User: The target is a snake SH3 domain-binding glutamic acid-rich-like protein: MVIKVFVATSSGSTAIKKKQQEVVGFLEANKIDFKEMDIACDEDNRKWMRENVPGEKKPQNGIPLPPQIFNEEQYCGDFDSFFCAKEENYIYSFLGLAPPPGSMV
The starting design is an antibody Fv: VH: QVQLQQSGPELVRPGVSVKISCKGSGYKFKLYLMHWVKQSHAESLEWIGVIYTNSGKTNYNQKFKDKATMTVDISSSTAYLELARLTSEDSAIYYCARQITPTSPLDYWGQGTLVTVSS VL: DIVMTQTPKFLLVSAGDKVTITCKASQSIRRRLTWYQQKPGQSPKLLIYYASKRHTGVPDRFTGSGYGTDFTFTISTVQAEDLAVYFCQQLAALPLTFGGGTKVEIK

Co-folded model of the target and the binder:
């Protein structure tokens, strides 16, 4: 299973850049395999992301903001969902991954 | 409107198989997970498993691994539960239930399919 | 498997009464606990998730609380339409497991 993180590599927002780096940095630190999917310069990635976030998880204007996290094609969540999963210690369930040995799901 | 429409009641003899359908409408079927739940009595719910509709990947309750087979047909927006080698203990109402993400609750349930295994 | 022990099994109450149902997990599930309502002849409906969050459209009289192993579901002022079986369910580990249910009847 491959985690995909949709990011805007050329975002003008400092808040978005920080959120993206927190997600990417966490995955790297925990040695979780992932791919960055740029949506700033890649229109196919941008369109795919917008089409594959469930309707109930889209903001009111219908345009989800990066970072958006998927396991293959399965939506996991946005930064706020990721942060909650990290703080509540269920990040592997959030990512749809088996937990490391000795961890709770 | 989100709707999960299940196939009608089944009356079957012991030893045969039955295949139940669950058609999802009002949402993008392939973006959501589908669960199956058995209700033997008014106060007895058992989780059978979950299927990832986009890939067909499954997780089964070990109790049902040799009994149940979950599949999906994305083109018809339909999930299926097949029950094999039926006995009277398999008589129950079977529900499909939708999940938005792997950590989300089961937010919509089908109307249920009654399976009766007669002697 | 995580065992969910739900009490009581049955409540007979008058309209306007407070209903309290408890659910105990055999190991910590933090706040990964859900409550469903099943009215006679109907399928289960989601009421409360993440222990305390009401699902869209659920009236304020339905509340949930708890963390870890001990969880409480409350109907502050029960109404006639609340006649149902109520179930807890844990979402912390596979297999997902349900409590044994609580039948609430209104006299």
């Amino acid at each position: 299973m491959v985690i995909k993180v949709f990011v805007a590599t050329s975002s003008g927002s400092t808040a978005i850049k920080k959120k993206q780096q927190e997600v990417v940095g966490f995955l790297e630190a925990n040695k979780i395999d992932f791919k960055e999917m740029d949506i700033a310069c890649d229109e196919d990635n941008r369109k795919w992301m917008r089409e594959n976030v469930p309707g109930e998880k889209k903001p009111q204007n219908g345009i989800p903001l990066p970072p958006q996290i998927f396991n293959e094609e399965q939506y996991c969540g946005d930064f706020d969902s990721f942060f909650c999963a990290k703080e509540e210690n269920y990040i592997y369930s959030f990512l749809g991954l088996a937990p490391p040995p000795g961890s709770m799901v | 409107q989100v709707q999960l429409q299940q196939s009608g009641p089944e009356l079957v003899r012991p030893g045969v198989s039955v295949k139940i359908s669950c058609k999802g409408s009002g949402y993008k079927f392939k973006l959501y997970l589908m669960h199956w739940v058995k209700q033997s009595h008014a106060e007895s719910l058992e989780w059978i498993g979950v299927i990832y509709t986009n890939s067909g990947k499954t997780n089964y309750n070990q109790k049902f691994k040799d009994k149940a087979t979950m599949t999906v047909d994305i083109s018809s927006s339909t999930a299926y539960l097949e029950l094999a080698r039926l006995t009277s203990e398999d008589s129950a109402i079977y529900y499909c239930a939708r999940q938005i993400t792997p950590t989300s609750p089961l937010d919509y349930w089908g109307q249920g399919t009654l399976v009766t295994v007669s002697s | 498997d995580i065992v969910m022990t739900q009490t009581p099994k049955f409540l007979l109450v008058s309209a306007g009464d407070k209903v309290t149902i408890t659910c105990k997990a055999s190991q910590s599930i933090r706040r990964r606990l859900t409550w469903y309502q099943q009215k006679p002849g109907q399928s289960p409906k989601l009421l409360i998730y993440y222990a305390s969050k009401r699902h869209t459209g659920v009236p304020d009289r339905f509340t949930g609380s708890g963390y870890g192993t001990d969880f409480t579901f409350t109907i502050s002022t029960v109404q006639a339409e609340d006649l149902a079986v109520y179930f807890c369910q844990q979402l912390a580990a596979l297999p997902l497991t349900f409590g044994g249910g609580t039948k609430v009847e209104i006299k």
How does it sit?

Expert: The heavy chain covers the target's Glu51–Lys57 stretch and the strand carrying Gln74 and Tyr75, with CDR-H3 also reaching Tyr90, Ser93 and Phe94. The light chain meets target Glu88 and Tyr90. Numbering is sequential along each chain. Structures and effects all come from a computer model of the complex, not from measurement.

User: Heavy Leu31 rests against target Asn52. Would p.Leu31Gln make a stronger or weaker binder?

Expert: Much weaker, by prediction. The model finds no convincing placement, suggesting that this spot prefers a nonpolar side chain.

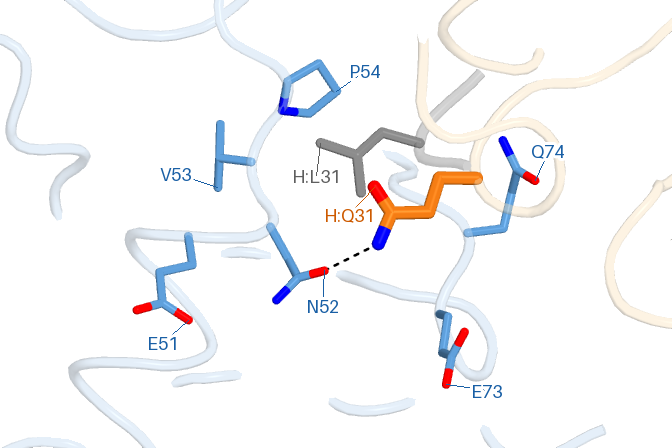
Heavy p.Leu31Gln near target Asn52, with the old side chain gray, the new one orange and target residues blue. Throughout, dashed lines are the polar contacts of just the one model drawn; the description keeps to bonds found in a majority of the models.

User: Heavy Arg98 forms a salt bridge with target Glu56, and light Ser28 grazes target Met104. Would skipping heavy p.Arg98Met/light p.Ser28Pro mean missing a better binder?

Expert: No, predicted binding falls sharply, with no reliable pose. Methionine cannot balance the glutamate's charge, though the proline may also contribute.

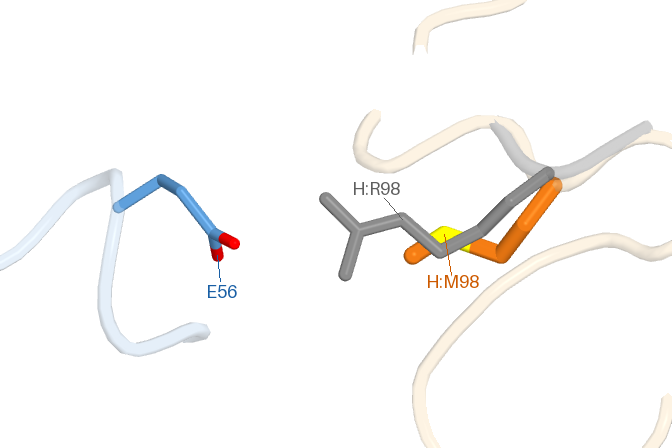
Heavy p.Arg98Met, laid onto the earlier pose, with target Glu56.

User: Heavy Tyr52 lies against target Gln74, and heavy Thr101 against target Tyr75. Is heavy p.Tyr52Ser/p.Thr101Ser tighter or looser than the reference, our best design so far?

Expert: Far looser in the model, and its position is uncertain. Both serines probably offer too little packing surface.

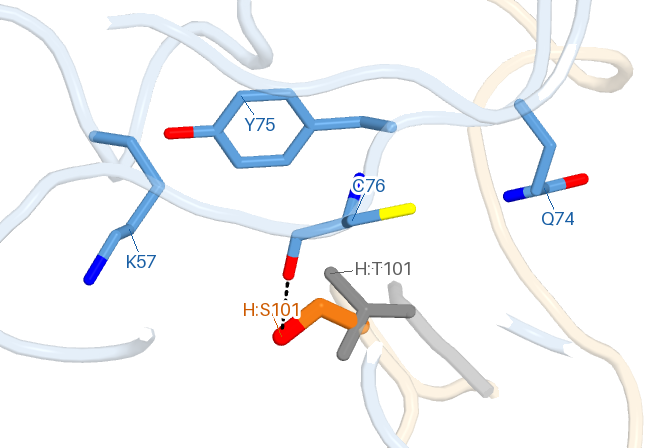
Heavy p.Thr101Ser with target Gln74, Tyr75 and Cys76.

User: Heavy Lys28 hydrogen-bonds to the target's Glu51 backbone, and light Arg30 touches target Glu88. Stronger or weaker with heavy p.Lys28Ala/light p.Arg30Glu?

Expert: Predicted to be much weaker. Ala28 loses the bond, and Glu30 puts a negative charge against Glu88; either could be responsible. Heavy Pro102 also leaves target Gln74, although heavy Asn54 gains a bond to the target's Glu73 backbone.

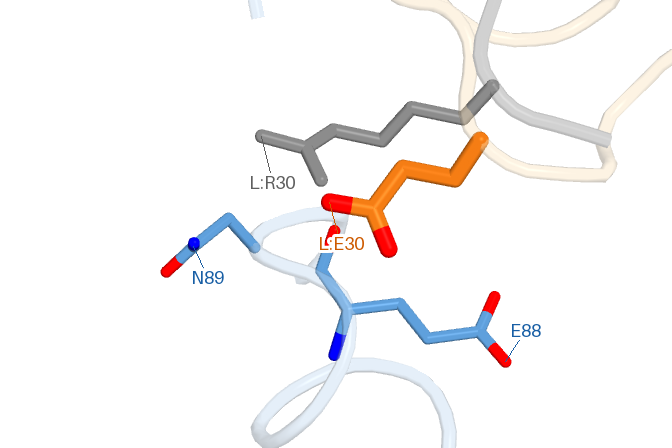
Light p.Arg30Glu with target Glu88 and Asn89.

User: Heavy Leu31 and Leu33 touch target Asn52 and Gln74, respectively. If I pass over heavy p.Leu31Phe/p.Leu33Tyr, do I lose a better binder?

Expert: No, computed binding drops steeply and no trustworthy pose emerges. Two aromatic rings may be more than this space accommodates.

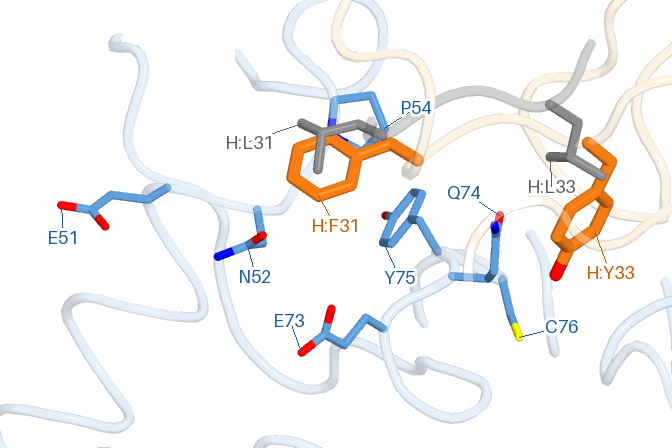
Heavy p.Leu31Phe/p.Leu33Tyr with target Asn52 and Gln74.

User: Heavy Arg98 pairs with target Glu56. Heavy Ile100 contacts target Pro54, Glu56 and Lys57, and its backbone bonds to Gln74. Is heavy p.Arg98Tyr/p.Ile100His tighter or looser?

Expert: Much looser, as modelled, with no dependable placement. Losing the salt bridge and replacing an aliphatic contact with a polar ring are both plausible causes.

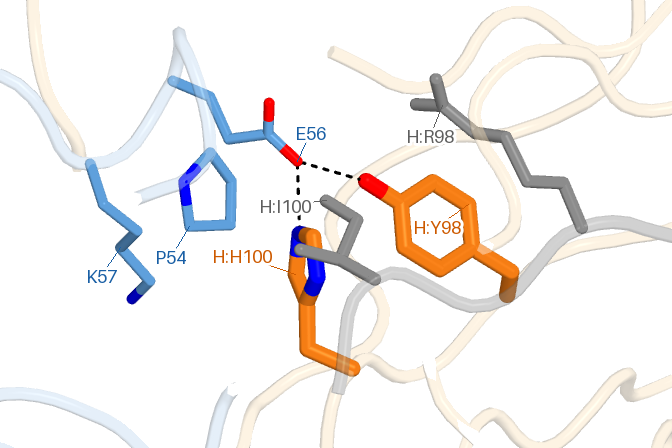
Heavy p.Arg98Tyr/p.Ile100His with target Pro54, Glu56 and Lys57.

User: Heavy Thr101 sits on target Tyr75, while light Ser28 only brushes target Met104. Would heavy p.Thr101Glu/light p.Ser28Tyr strengthen or weaken binding?

Expert: The prediction is weaker. Glu101 keeps Tyr75, forms a salt bridge with target Lys57 and hydrogen-bonds to target Ser81; Tyr28 makes no lasting contact. But the pose shifts. Despite some new packing elsewhere, heavy Leu33 and Pro102 leave target Gln74, and heavy Thr103 leaves target Ser93, which may outweigh the gains.

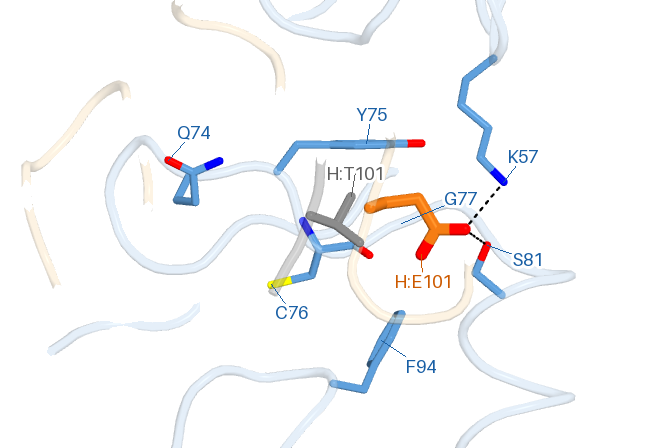
Heavy p.Thr101Glu with target Lys57, Tyr75 and Ser81.

User: Heavy Leu33 meets target Gln74, and heavy Thr101 meets target Tyr75. Would leaving out heavy p.Leu33Ile/p.Thr101Asn cost me a better binder?

Expert: No, expected binding is far poorer, and the pose is unresolved. Asparagine may pack less well than threonine, but this step cannot separate the mutations.

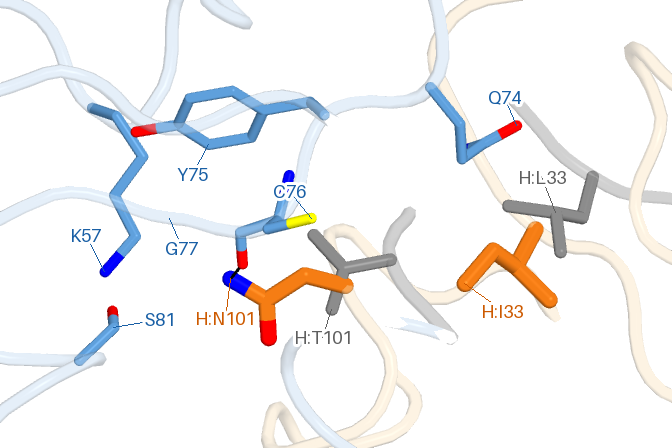
Heavy p.Leu33Ile/p.Thr101Asn with target Gln74 and Tyr75.

User: Light Arg30 touches target Glu88, and light Leu94 has no stable contact. Is light p.Arg30Gly/p.Leu94Glu tighter or looser?

Expert: Tighter, by prediction, so it becomes the reference. Neither new residue holds the target, and heavy Thr103 loses target Phe94, so the contacts don't explain the gain. Arg30 appears dispensable in this combination.

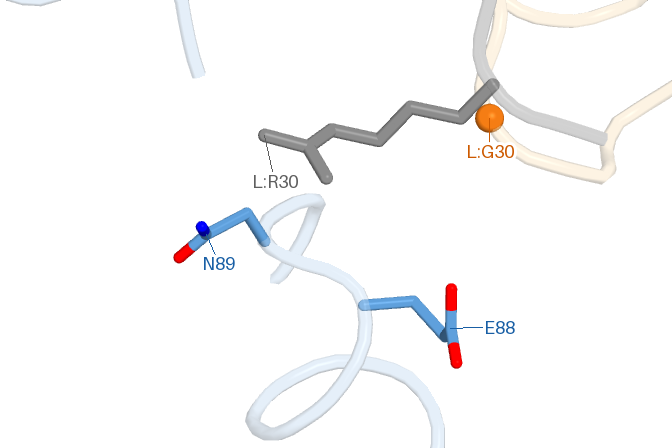
Light p.Arg30Gly with target Glu88 and Asn89.

User: Heavy Leu31 still rests on target Asn52. Stronger or weaker with p.Leu31Asn?

Expert: Weaker in the model. Asn31 hydrogen-bonds to the target's Glu51 backbone but gives up the packing on Asn52, apparently a poor trade.

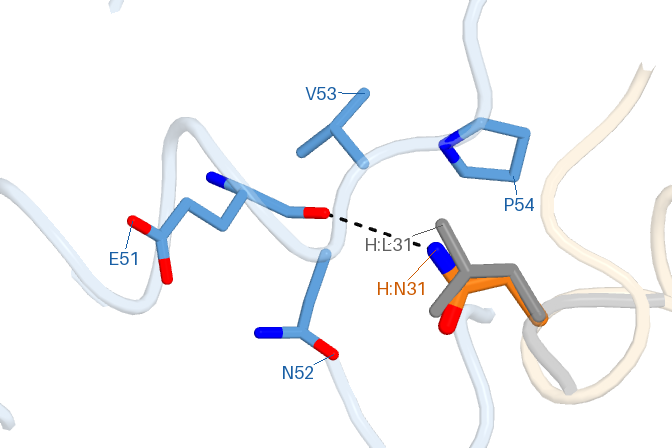
Heavy p.Leu31Asn with target Glu51 and Asn52.

User: Heavy Leu33 lies against target Gln74. If I skip p.Leu33Ile on its own, do I miss a better binder?

Expert: Yes, predicted binding improves, and this is the new reference. Ile33 keeps Gln74, while heavy Thr101 gains target Cys76. The different branching may help seat CDR-H3. This also casts suspicion on Asn101 in the earlier pair, although the light chain has since changed.

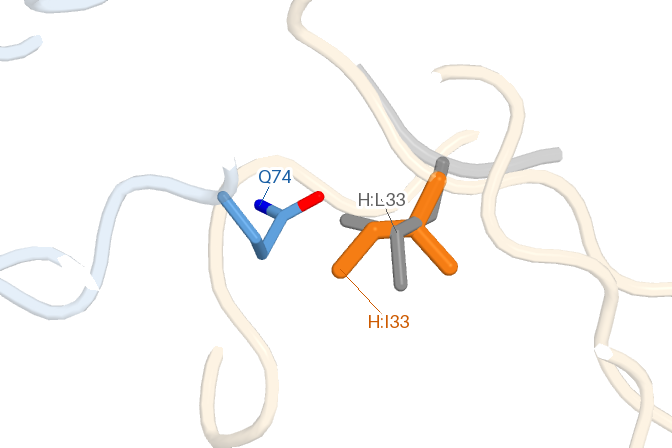
Heavy p.Leu33Ile with target Gln74.

User: Heavy Tyr32 covers target Pro54 and Glu56, hydrogen-bonding to Glu56 and the Gly55 backbone. Light Ala92 skims target Ser93 and Val105. Is heavy p.Tyr32Asn/light p.Ala92Val tighter or looser?

Expert: Computed to be far looser. Val92 packs against Val105, but Asn32 merely grazes target Pro54 and Gln74, and heavy Thr101 loses target Cys76. The likely cause is losing tyrosine, which supplies both a broad ring and hydrogen bonds.

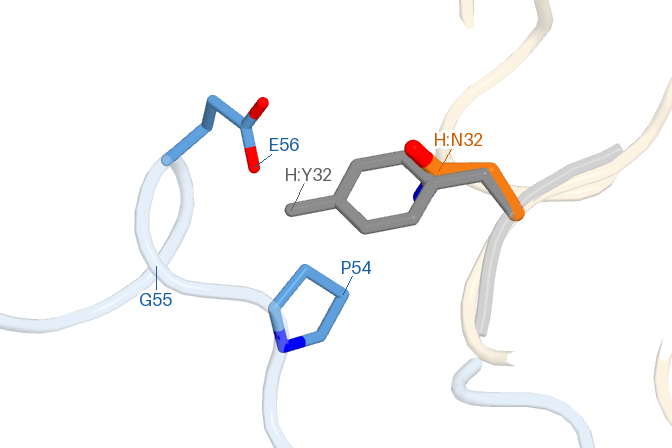
Heavy p.Tyr32Asn with target Pro54, Gly55 and Glu56.

User: Would p.Leu31Arg, replacing the heavy-chain leucine against target Asn52, be stronger or weaker?

Expert: Much weaker, the model predicts. Arg31 both packs against Asn52 and hydrogen-bonds to it, so the contacts alone don't explain this. As with glutamine and asparagine, shielding a polar group from water may be costly here.

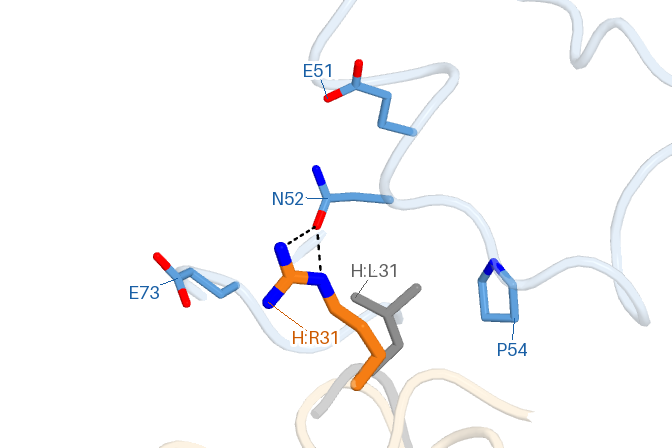
Heavy p.Leu31Arg with target Glu51 and Asn52.

User: Heavy Thr53 makes no steady contact, and heavy Pro102 touches target Gln74. Would dropping heavy p.Thr53Pro/p.Pro102Tyr mean missing a better binder?

Expert: Yes, modelled binding improves, making this the reference. Pro53 stays off the target, while Tyr102 spreads across target Asn71, Gln74, Cys76, Leu95 and Gly96. Heavy Leu31 gains a backbone bond to Gln74, though heavy Lys28 now nears the like-charged target Lys58. The ring's wider coverage probably helps, but Pro53 could contribute by shaping its loop.

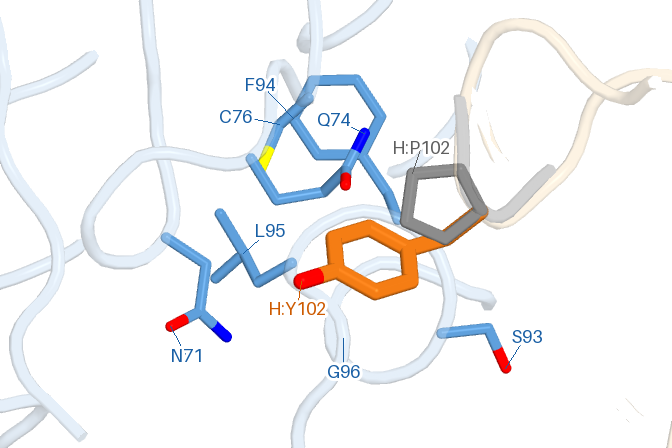
Heavy p.Pro102Tyr with target Asn71, Gln74, Cys76, Leu95 and Gly96.

User: Heavy Ile33 touches target Gln74, and heavy Ile100 touches target Pro54, Glu56 and Lys57. Is heavy p.Ile33Tyr/p.Ile100Tyr tighter or looser?

Expert: Far looser by prediction, with no credible pose. Crowding would fit the earlier results with rings at these positions, though neither is tested alone.

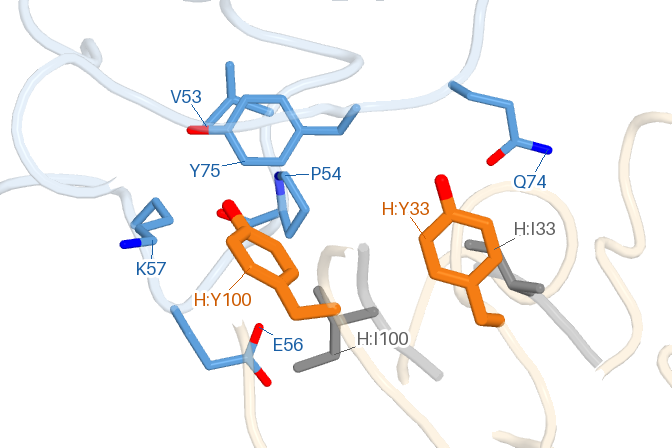
Heavy p.Ile33Tyr/p.Ile100Tyr with target Pro54, Glu56, Lys57 and Gln74.

User: Heavy Tyr52 lies against target Gln74. Stronger or weaker with p.Tyr52Gly?

Expert: Predicted to be weaker. Gly52 loses the contact. Heavy Asn54 switches its hydrogen bond from target Gln74 to Glu73, and light Arg32 loses its bond to target Ser93. Heavy Ile100 regains its backbone bond to Gln74, but that apparently cannot replace the ring's packing.

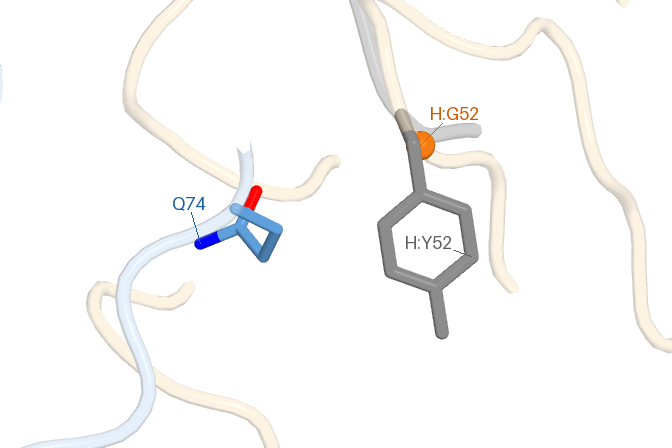
Heavy p.Tyr52Gly with target Gln74.

User: Which design comes out best?

Expert: The one carrying heavy p.Leu33Ile/p.Thr53Pro/p.Pro102Tyr and light p.Arg30Gly/p.Leu94Glu. It has a confidently modelled interface and is predicted to bind far better than the start.
Its sequence is: VH: QVQLQQSGPELVRPGVSVKISCKGSGYKFKLYIMHWVKQSHAESLEWIGVIYPNSGKTNYNQKFKDKATMTVDISSSTAYLELARLTSEDSAIYYCARQITYTSPLDYWGQGTLVTVSS VL: DIVMTQTPKFLLVSAGDKVTITCKASQSIGRRLTWYQQKPGQSPKLLIYYASKRHTGVPDRFTGSGYGTDFTFTISTVQAEDLAVYFCQQLAAEPLTFGGGTKVEIK

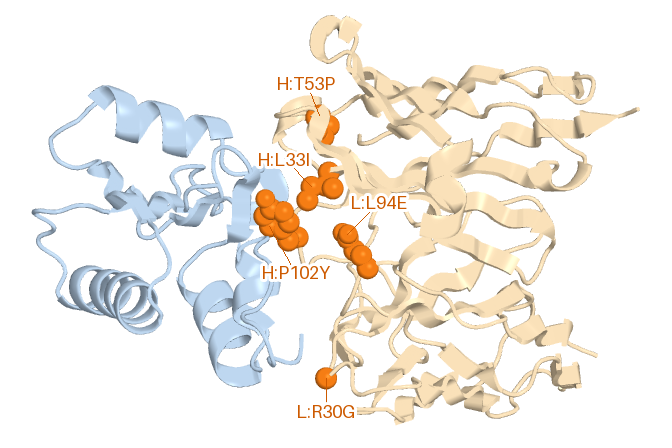
The final complex, target pale blue and binder pale orange, with side chains that differ from the start as orange spheres.

User: What does this target want from a binder?

Expert: The predictions favor close packing around target Gln74, with isoleucine at heavy 33 and tyrosines at heavy 52 and 102, the latter tested only alongside Pro53. Along target Glu51–Lys57, they favor keeping heavy Leu31 nonpolar, Tyr32 for its ring and hydrogen bonds, Arg98 for its charge opposite Glu56, and Ile100 aliphatic. Compact heavy Thr101 suits target Tyr75 and Cys76. The evidence for heavy 32, 98, 100 and 101 comes only from paired mutations.

Light Arg31 pairs with target Glu88, while heavy Thr103 and light Arg32 and Tyr50 meet target Tyr90, though these binder positions are never varied.

The predictions discourage polar or charged residues at heavy 31 and shrinking heavy Tyr52. More tentatively, they disfavor shrinking heavy Tyr32, rings at heavy 33 or 100, and an acid facing target Glu88. An added hydrogen bond or salt bridge is no assurance of better predicted binding, especially when it costs existing packing.